Mutations in a minibinder against Pcc1

The target was the KEOPS complex subunit Pcc1 from Methanocorpusculaceae.

Target sequence: MKISGEIRSKNLRADDIEKSLSPDNGGFIETSFEDGCIVARVNGESLRSVIATVDDYLMNLSVAERLIETICEENTLKNTTGE

Starting binder sequence: SDPEEIRRIVDDLLTLARRIIARAIDENYSAKLVIPVEPKHPLRGLSEGMVLYRKVESDGNLNIVTTIRIKDGKFVLVVNVPRKGEEPYPVN

Computed backbone of the complex, before any changes:
């Protein structure tokens, strides 16, 4: 059995977040930036394998989103405070 | 058709849907998941476009929609989780 799926996550900084995730080519997931979304295309040989892949992806996505948000906040504070 | 196969596929897809919804809510990001599953046996007694499961969960202004339907001889899971404070991701 082969399973493929798509997860679209809308974010104002989707381009930067997607770059932070950067392709782990040859794995069970590939990412791209489309229409303001991070688009993840998953594949696997069972539903249980896909569930595990998606769980790992969503954790990595959460980490990447917080990292990019922190960087943007630091840059804003420097521009506002440290003139 | 095998009623046990149908129930197993639907249960597994709902398990996946619950994990996606829980993580998207906990981490506050929008998500749309589309998973087609081809059954091992032909889908006798199930028509193209038949909806096997539909749930709408409301949390204030948010509508989380989970659907399992038959499309092109496959079970298709669609989960749409809008981000809090955003318009729902469009469904085509």
């Amino acid at each position: 059995m082969k399973i493929s799926g798509e997860i679209r996550s809308k974010n104002l900084r989707a381009d930067d977040i997607e770059k932070s995730l950067s392709p782990d080519n040859g794995g069970f997931i590939e990412t791209s930036f489309e229409d303001g979304c991070i688009v993840a295309r998953v594949n696997g040989e069972s539903l249980r394998s896909v569930i595990a892949t998606v769980d790992d992806y969503l954790m990595n996505l959460s980490v990447a989103e917080r990292l990019i948000e922190t960087i943007c906040e630091e840059n804003t504070l420097k521009n506002t405070t440290g003139e | 058709s095998d009623p046990e196969e149908i129930r197993r596929i639907v249960d597994d897809l709902l398990t996946l849907a619950r994990r996606i919804i829980a993580r998207a809510i906990d981490e506050n990001y929008s998500a749309k998941l589309v998973i087609p599953v081809e059954p091992k046996h032909p889908l006798r007694g199930l028509s193209e476009g038949m909806v096997l499961y539909r749930k709408v969960e409301s949390d204030g202004n948010l509508n989380i929609v989970t659907t399992i339907r038959i499309k092109d001889g496959k079970f298709v899971l669609v989960v749409n989780v809008p981000r809090k404070g955003e318009e729902p991701y469009p469904v085509n």

All structures and effects on binding described here were computed, not measured.

1. The first candidate changed binder D to F at position 12, R to N at 19, Y to S at 29 and K to R at 32, and the modelled interaction stayed about the same. The binder's first helix lost salt bridges to target R48 and D55, while loop position 29 traded packing against target L58 and L61 for a hydrogen bond to target S9. The binder also shifted, making individual effects hard to separate. The starting design remained the current lead.

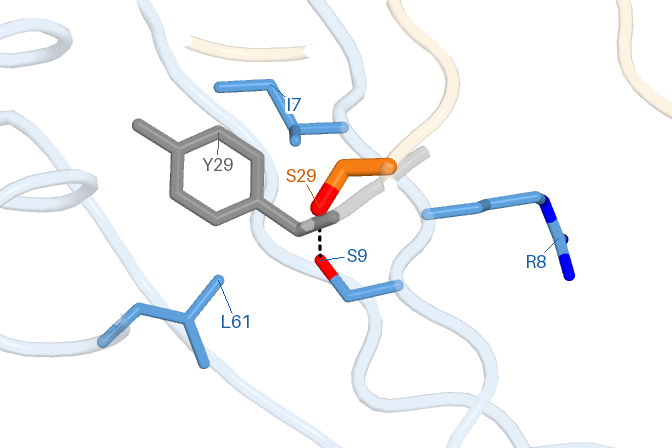
Y to S at position 29 near target R8, S9 and L61, with the old binder laid onto the new pose (old side chain gray, new orange, target residues blue). Each close-up shows one of several predicted models, with close polar atoms joined by dashes; the discussion ignores those that don't recur across predictions.

2. Mutating I to Y at position 35 weakened the modelled interaction. In the binder's first strand, I35 had rested against target G5; with tyrosine, the binder could not be placed reliably. The larger ring may not have fitted so near the target backbone.

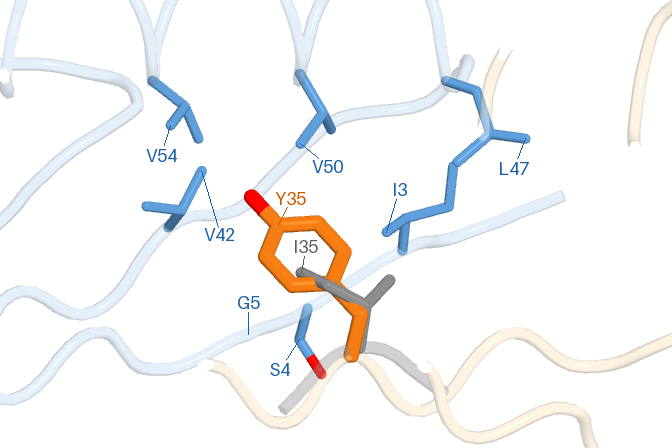
I to Y at position 35, among target I3, G5, V50 and V54.

3. With D to K at position 26, Y to R at 29, K to L at 32 and K to D at 40, the modelled interaction became much stronger. Binder R29 gave up tyrosine's contact with target L58 but formed a salt bridge to target E65 and a hydrogen bond to target S62. Strand residue L32 kept the backbone bond to target R8 and added packing there, perhaps suiting that arginine better than a positive lysine had. Loop position 40 gained a hydrogen bond to the backbone of target M1, whereas position 26 still lacked a stable partner. No mutation could be credited alone, and all four entered the current lead.

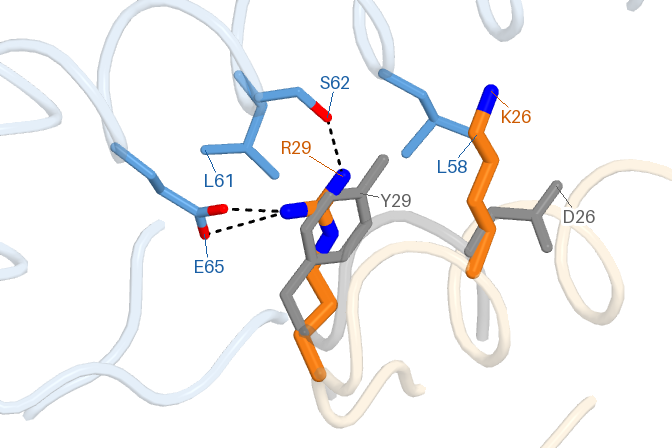
Y to R at position 29 and D to K at 26, with target L58, L61, S62 and E65.

4. Changing D to Y at position 12 and R to I at 83 made the modelled interaction much weaker, leaving no dependable binding arrangement. Binder D12 had paired with target R48, while loop residue R83 had only grazed target K10 and N11. The lost salt bridge seemed an incomplete explanation, since candidate 1 had tolerated phenylalanine at 12.

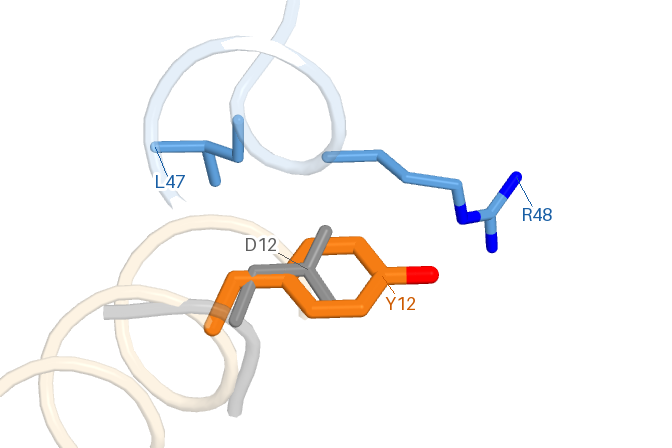
D to Y at position 12, beside target L47 and R48.

5. The next candidate combined E to D at position 27, A to T at 31, L to D at 32 and L to K at 33, and the modelled interaction weakened sharply. On the binder helix, the shorter D27 lost the salt bridge to target R66 and lay near the like-charged target E65. On the strand, positions 32 and 33 lost their packing against target R8 and I7, respectively, while 31 remained marginal. Either region could have been responsible.

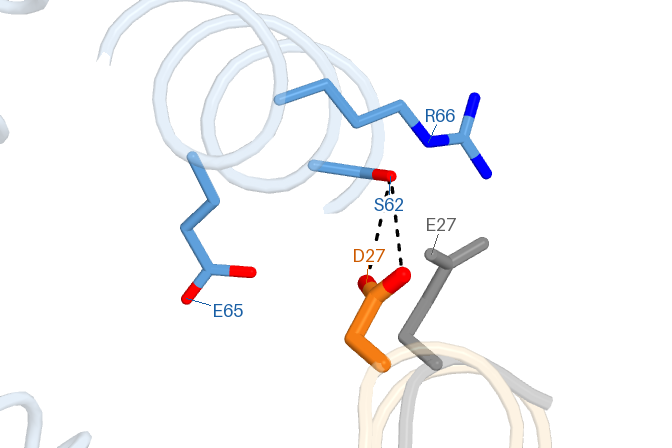
E to D at position 27, with target S62, E65 and R66.

6. A single mutation, L to W at position 32, strengthened the modelled interaction. Tryptophan preserved leucine's backbone bond and packing with target R8 and also reached target E6. Its broad ring probably covered these neighbouring strand side chains more fully. Elsewhere, binder R23 gained a salt bridge to target E65. This candidate became the current lead.

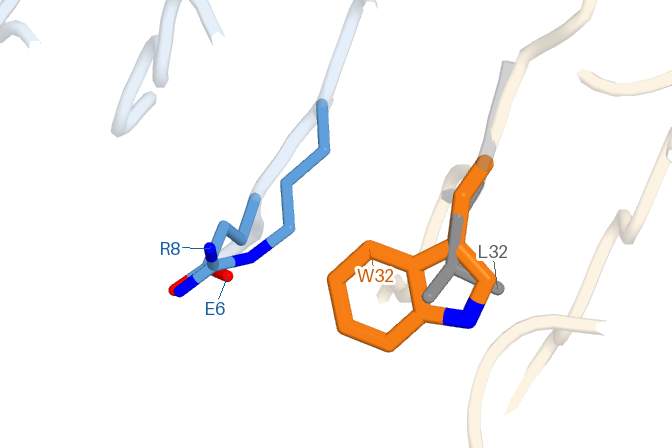
L to W at position 32, beside target E6 and R8.

7. Mutating R to A at position 23, P to V at 36, V to F at 37 and E to D at 38 gave a weaker modelled interaction. Binder A23 still touched target L58 but lacked arginine's reach to target L61, S62 and E65. Binder F37 lost valine's contact with target I3, although positions 36 and 38 kept their backbone bonds. The lost side-chain contacts were a plausible cause.

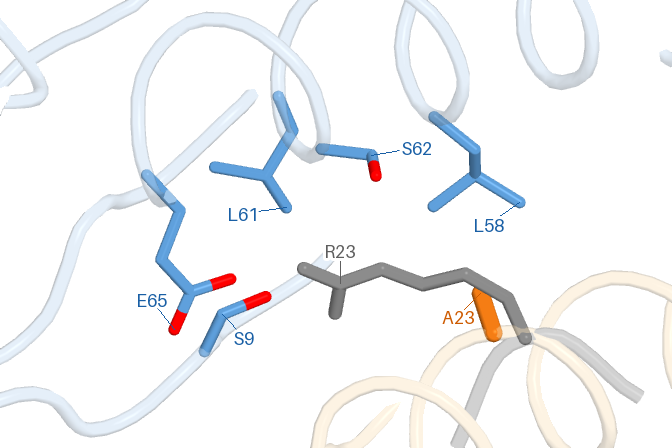
R to A at position 23, with target L58, L61, S62 and E65.

8. When K to Y at position 26 was paired with V to N at 34, the modelled interaction got weaker. Binder Y26 removed a positive charge near target R66, and N34 retained the backbone bond to target E6, so the local contacts did not explain the decline. Asparagine favors strands less than valine, which may have mattered; binder R23 also lost its contacts with target L61 and E65.

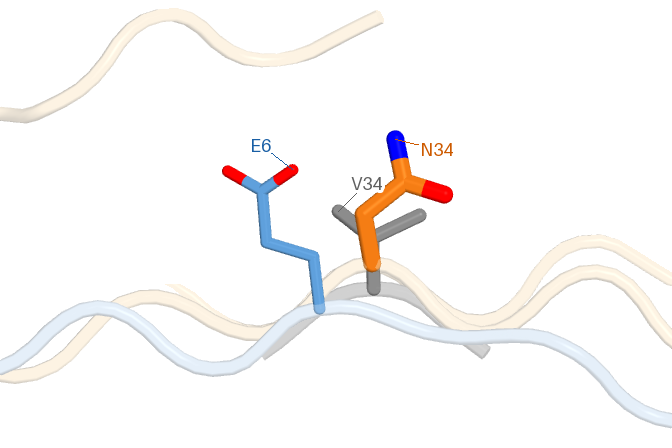
V to N at position 34, opposite target E6.

9. Introducing L to M at position 13, L to K at 16, K to Q at 26 and V to I at 34 greatly weakened the modelled interaction. No trustworthy complex emerged. Binder L13 had contacted target L47, and L16 had nestled against target V50, I51 and V54. Putting a charged lysine into this nonpolar patch was the likeliest problem, though it was not tested alone.

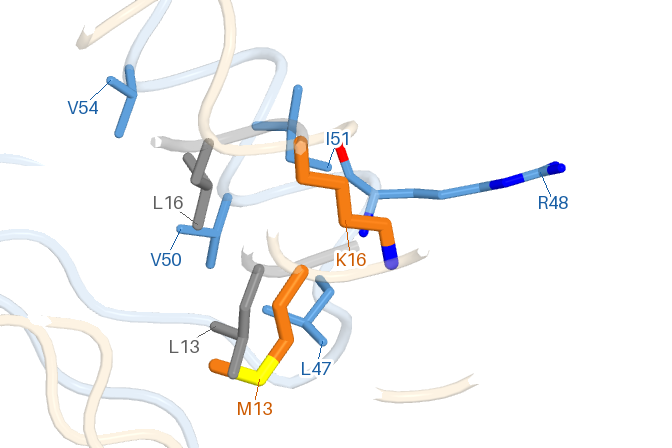
L to K at position 16 and L to M at 13, laid onto the earlier design's pose near target L47, V50, I51 and V54.

10. This candidate carried R to Y at position 23, R to K at 29, Y to F at 89 and P to K at 90; its modelled interaction was much weaker. Binder Y23 packed against target L58, L61 and E65 and hydrogen-bonded to the last, but neither position 23 nor 29 kept its salt bridge to target E65. Binder K29 still paired with target E69. In the later loop, F89 only brushed target R8, and position 90 remained unengaged. Backbone bonds to target K2 and S4 also disappeared, so several losses may have added up.

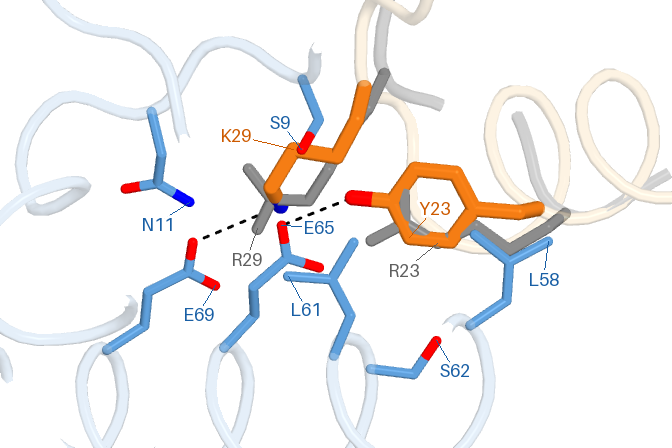
R to Y at position 23 and R to K at 29, with target L58, L61, E65 and E69.

11. Pairing I to F at position 20 with R to Y at 23 made the modelled interaction stronger. On the binder helix, F20 kept isoleucine's contact with target L58 and extended to target I7. Binder Y23 retained packing with target L58 and L61, replacing arginine's polar contacts with hydrogen bonds to target S9 and E65. Both rings thus spanned the target's helix and strand, a possible source of the gain. Unlike candidate 10, this one kept binder R29 to pair with target E65. Both mutations joined the current lead.

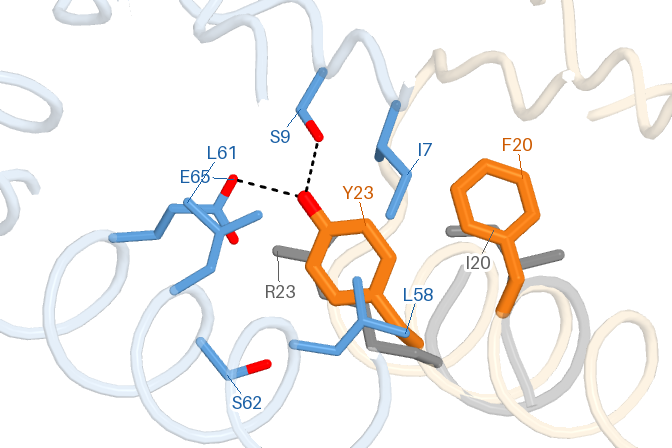
R to Y at position 23 and I to F at 20, with target I7, S9, L58, L61 and E65.

12. Changing V to L at position 34 left the modelled interaction essentially unchanged. Both residues met target E6 through a backbone hydrogen bond, which a similar nonpolar side chain could apparently support. The current lead kept valine.

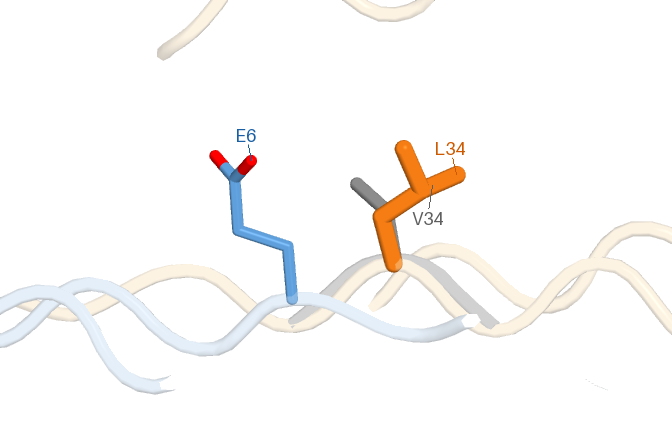
V to L at position 34, opposite target E6.

13. After Y to R at position 23, K to A at 26, A to L at 31 and D to A at 40, the modelled interaction was far weaker. The binder's placement became uncertain. Previously, binder Y23 had bridged target S9 and E65, and D40 had bonded to target M1. Since earlier leads had accommodated R23, crowding was a possible cause: leucine replaced a small alanine lying just beside target R8 and S9.

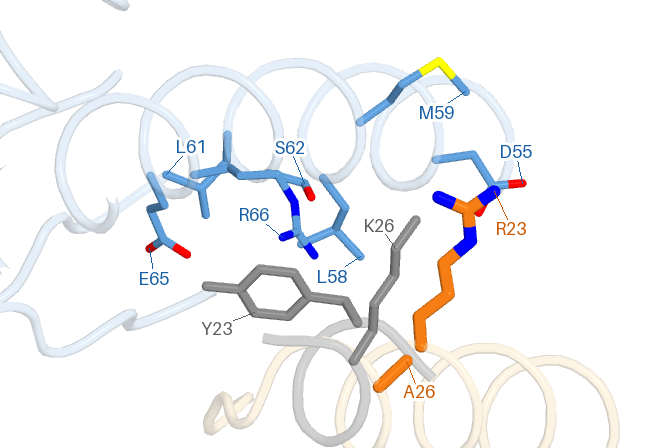
Y to R at position 23 and K to A at 26, with target L58, L61, E65 and R66.

14. On its own, D to A at position 40 made little difference to the modelled interaction. The hydrogen bond to the backbone of target M1 vanished, suggesting that it was dispensable and that its loss alone had not caused the previous result. The current lead retained D40.

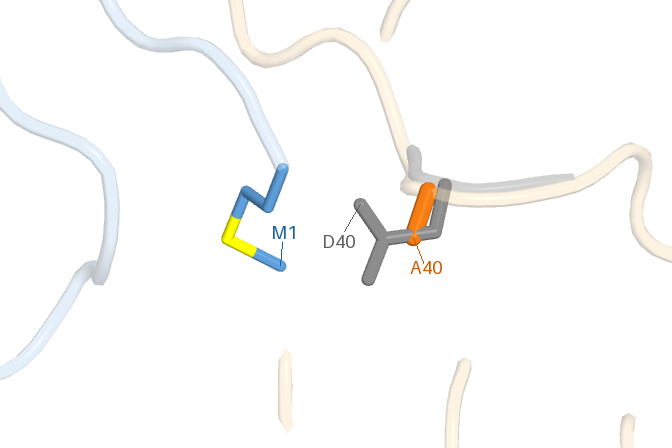
D to A at position 40, near target M1.

15. With P to Q at position 36 and Y to F at 89, the modelled interaction held roughly steady. Binder Q36 preserved the backbone bond to target S4. Lacking tyrosine's hydroxyl, binder F89 lost a hydrogen bond to target R8 but lay against target R8 and K10. Neither mutation was carried forward.

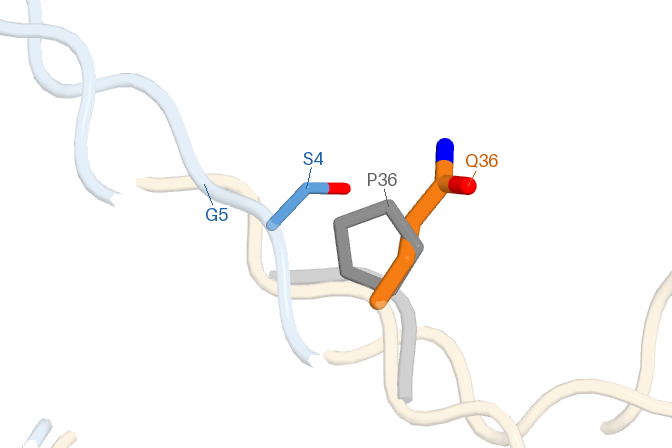
P to Q at position 36, beside target S4 and G5.

16. Mutating E to D at position 27 and A to I at 31 left the modelled interaction much weaker, without a reliably positioned binder. Binder E27 had engaged target S62 and R66, while A31 had skimmed target R8 and S9. As in candidate 5, a shorter acid came with a bulkier residue at 31, so lost reach and crowding could not be distinguished.

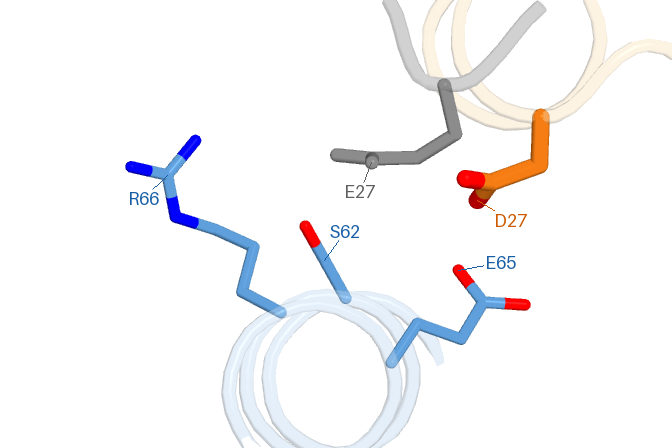
E to D at position 27, near target S62, E65 and R66.

Candidate 11 was the best design overall, with a much stronger modelled interaction than the start. Its changed residues were F20, Y23, K26, R29, W32 and D40.

Final binder sequence: SDPEEIRRIVDDLLTLARRFIAYAIKENRSAWLVIPVEPDHPLRGLSEGMVLYRKVESDGNLNIVTTIRIKDGKFVLVVNVPRKGEEPYPVN

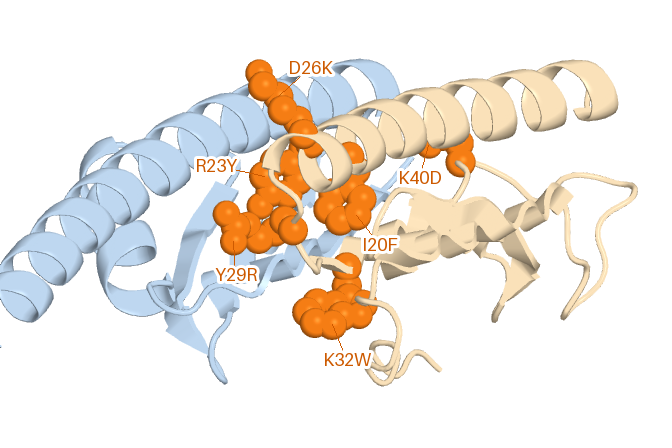
The final complex, with the target pale blue, the binder pale orange and side chains differing from the start as orange spheres.

The predictions favored a binder that laid a helix along the target's helix and paired a strand with the target's strand. The binder helix was best served by nonpolar residues at 13 and 16 against target L47, I51 and V54, and by aromatic rings at 20 and 23 reaching from target L58 toward I7 and S9. Long charged side chains completed this face, with binder E27 meeting target R66 and binder R29 meeting target E65 and E69. Along the binder strand, positions 32, 34, 36 and 38 supplied backbone hydrogen bonds, tryptophan was preferred at 32, and aliphatic residues at 33, 35 and 37 were retained. Positions 36, 40 and 89 tolerated some change, as did 34 with leucine.

The predictions disfavored tyrosine at binder position 35. Less certainly, because these mutations came in groups, they also argued against lysine at 16 or 33, alanine at 23, aspartate at 27 or 32, asparagine at 34 and added bulk at 31.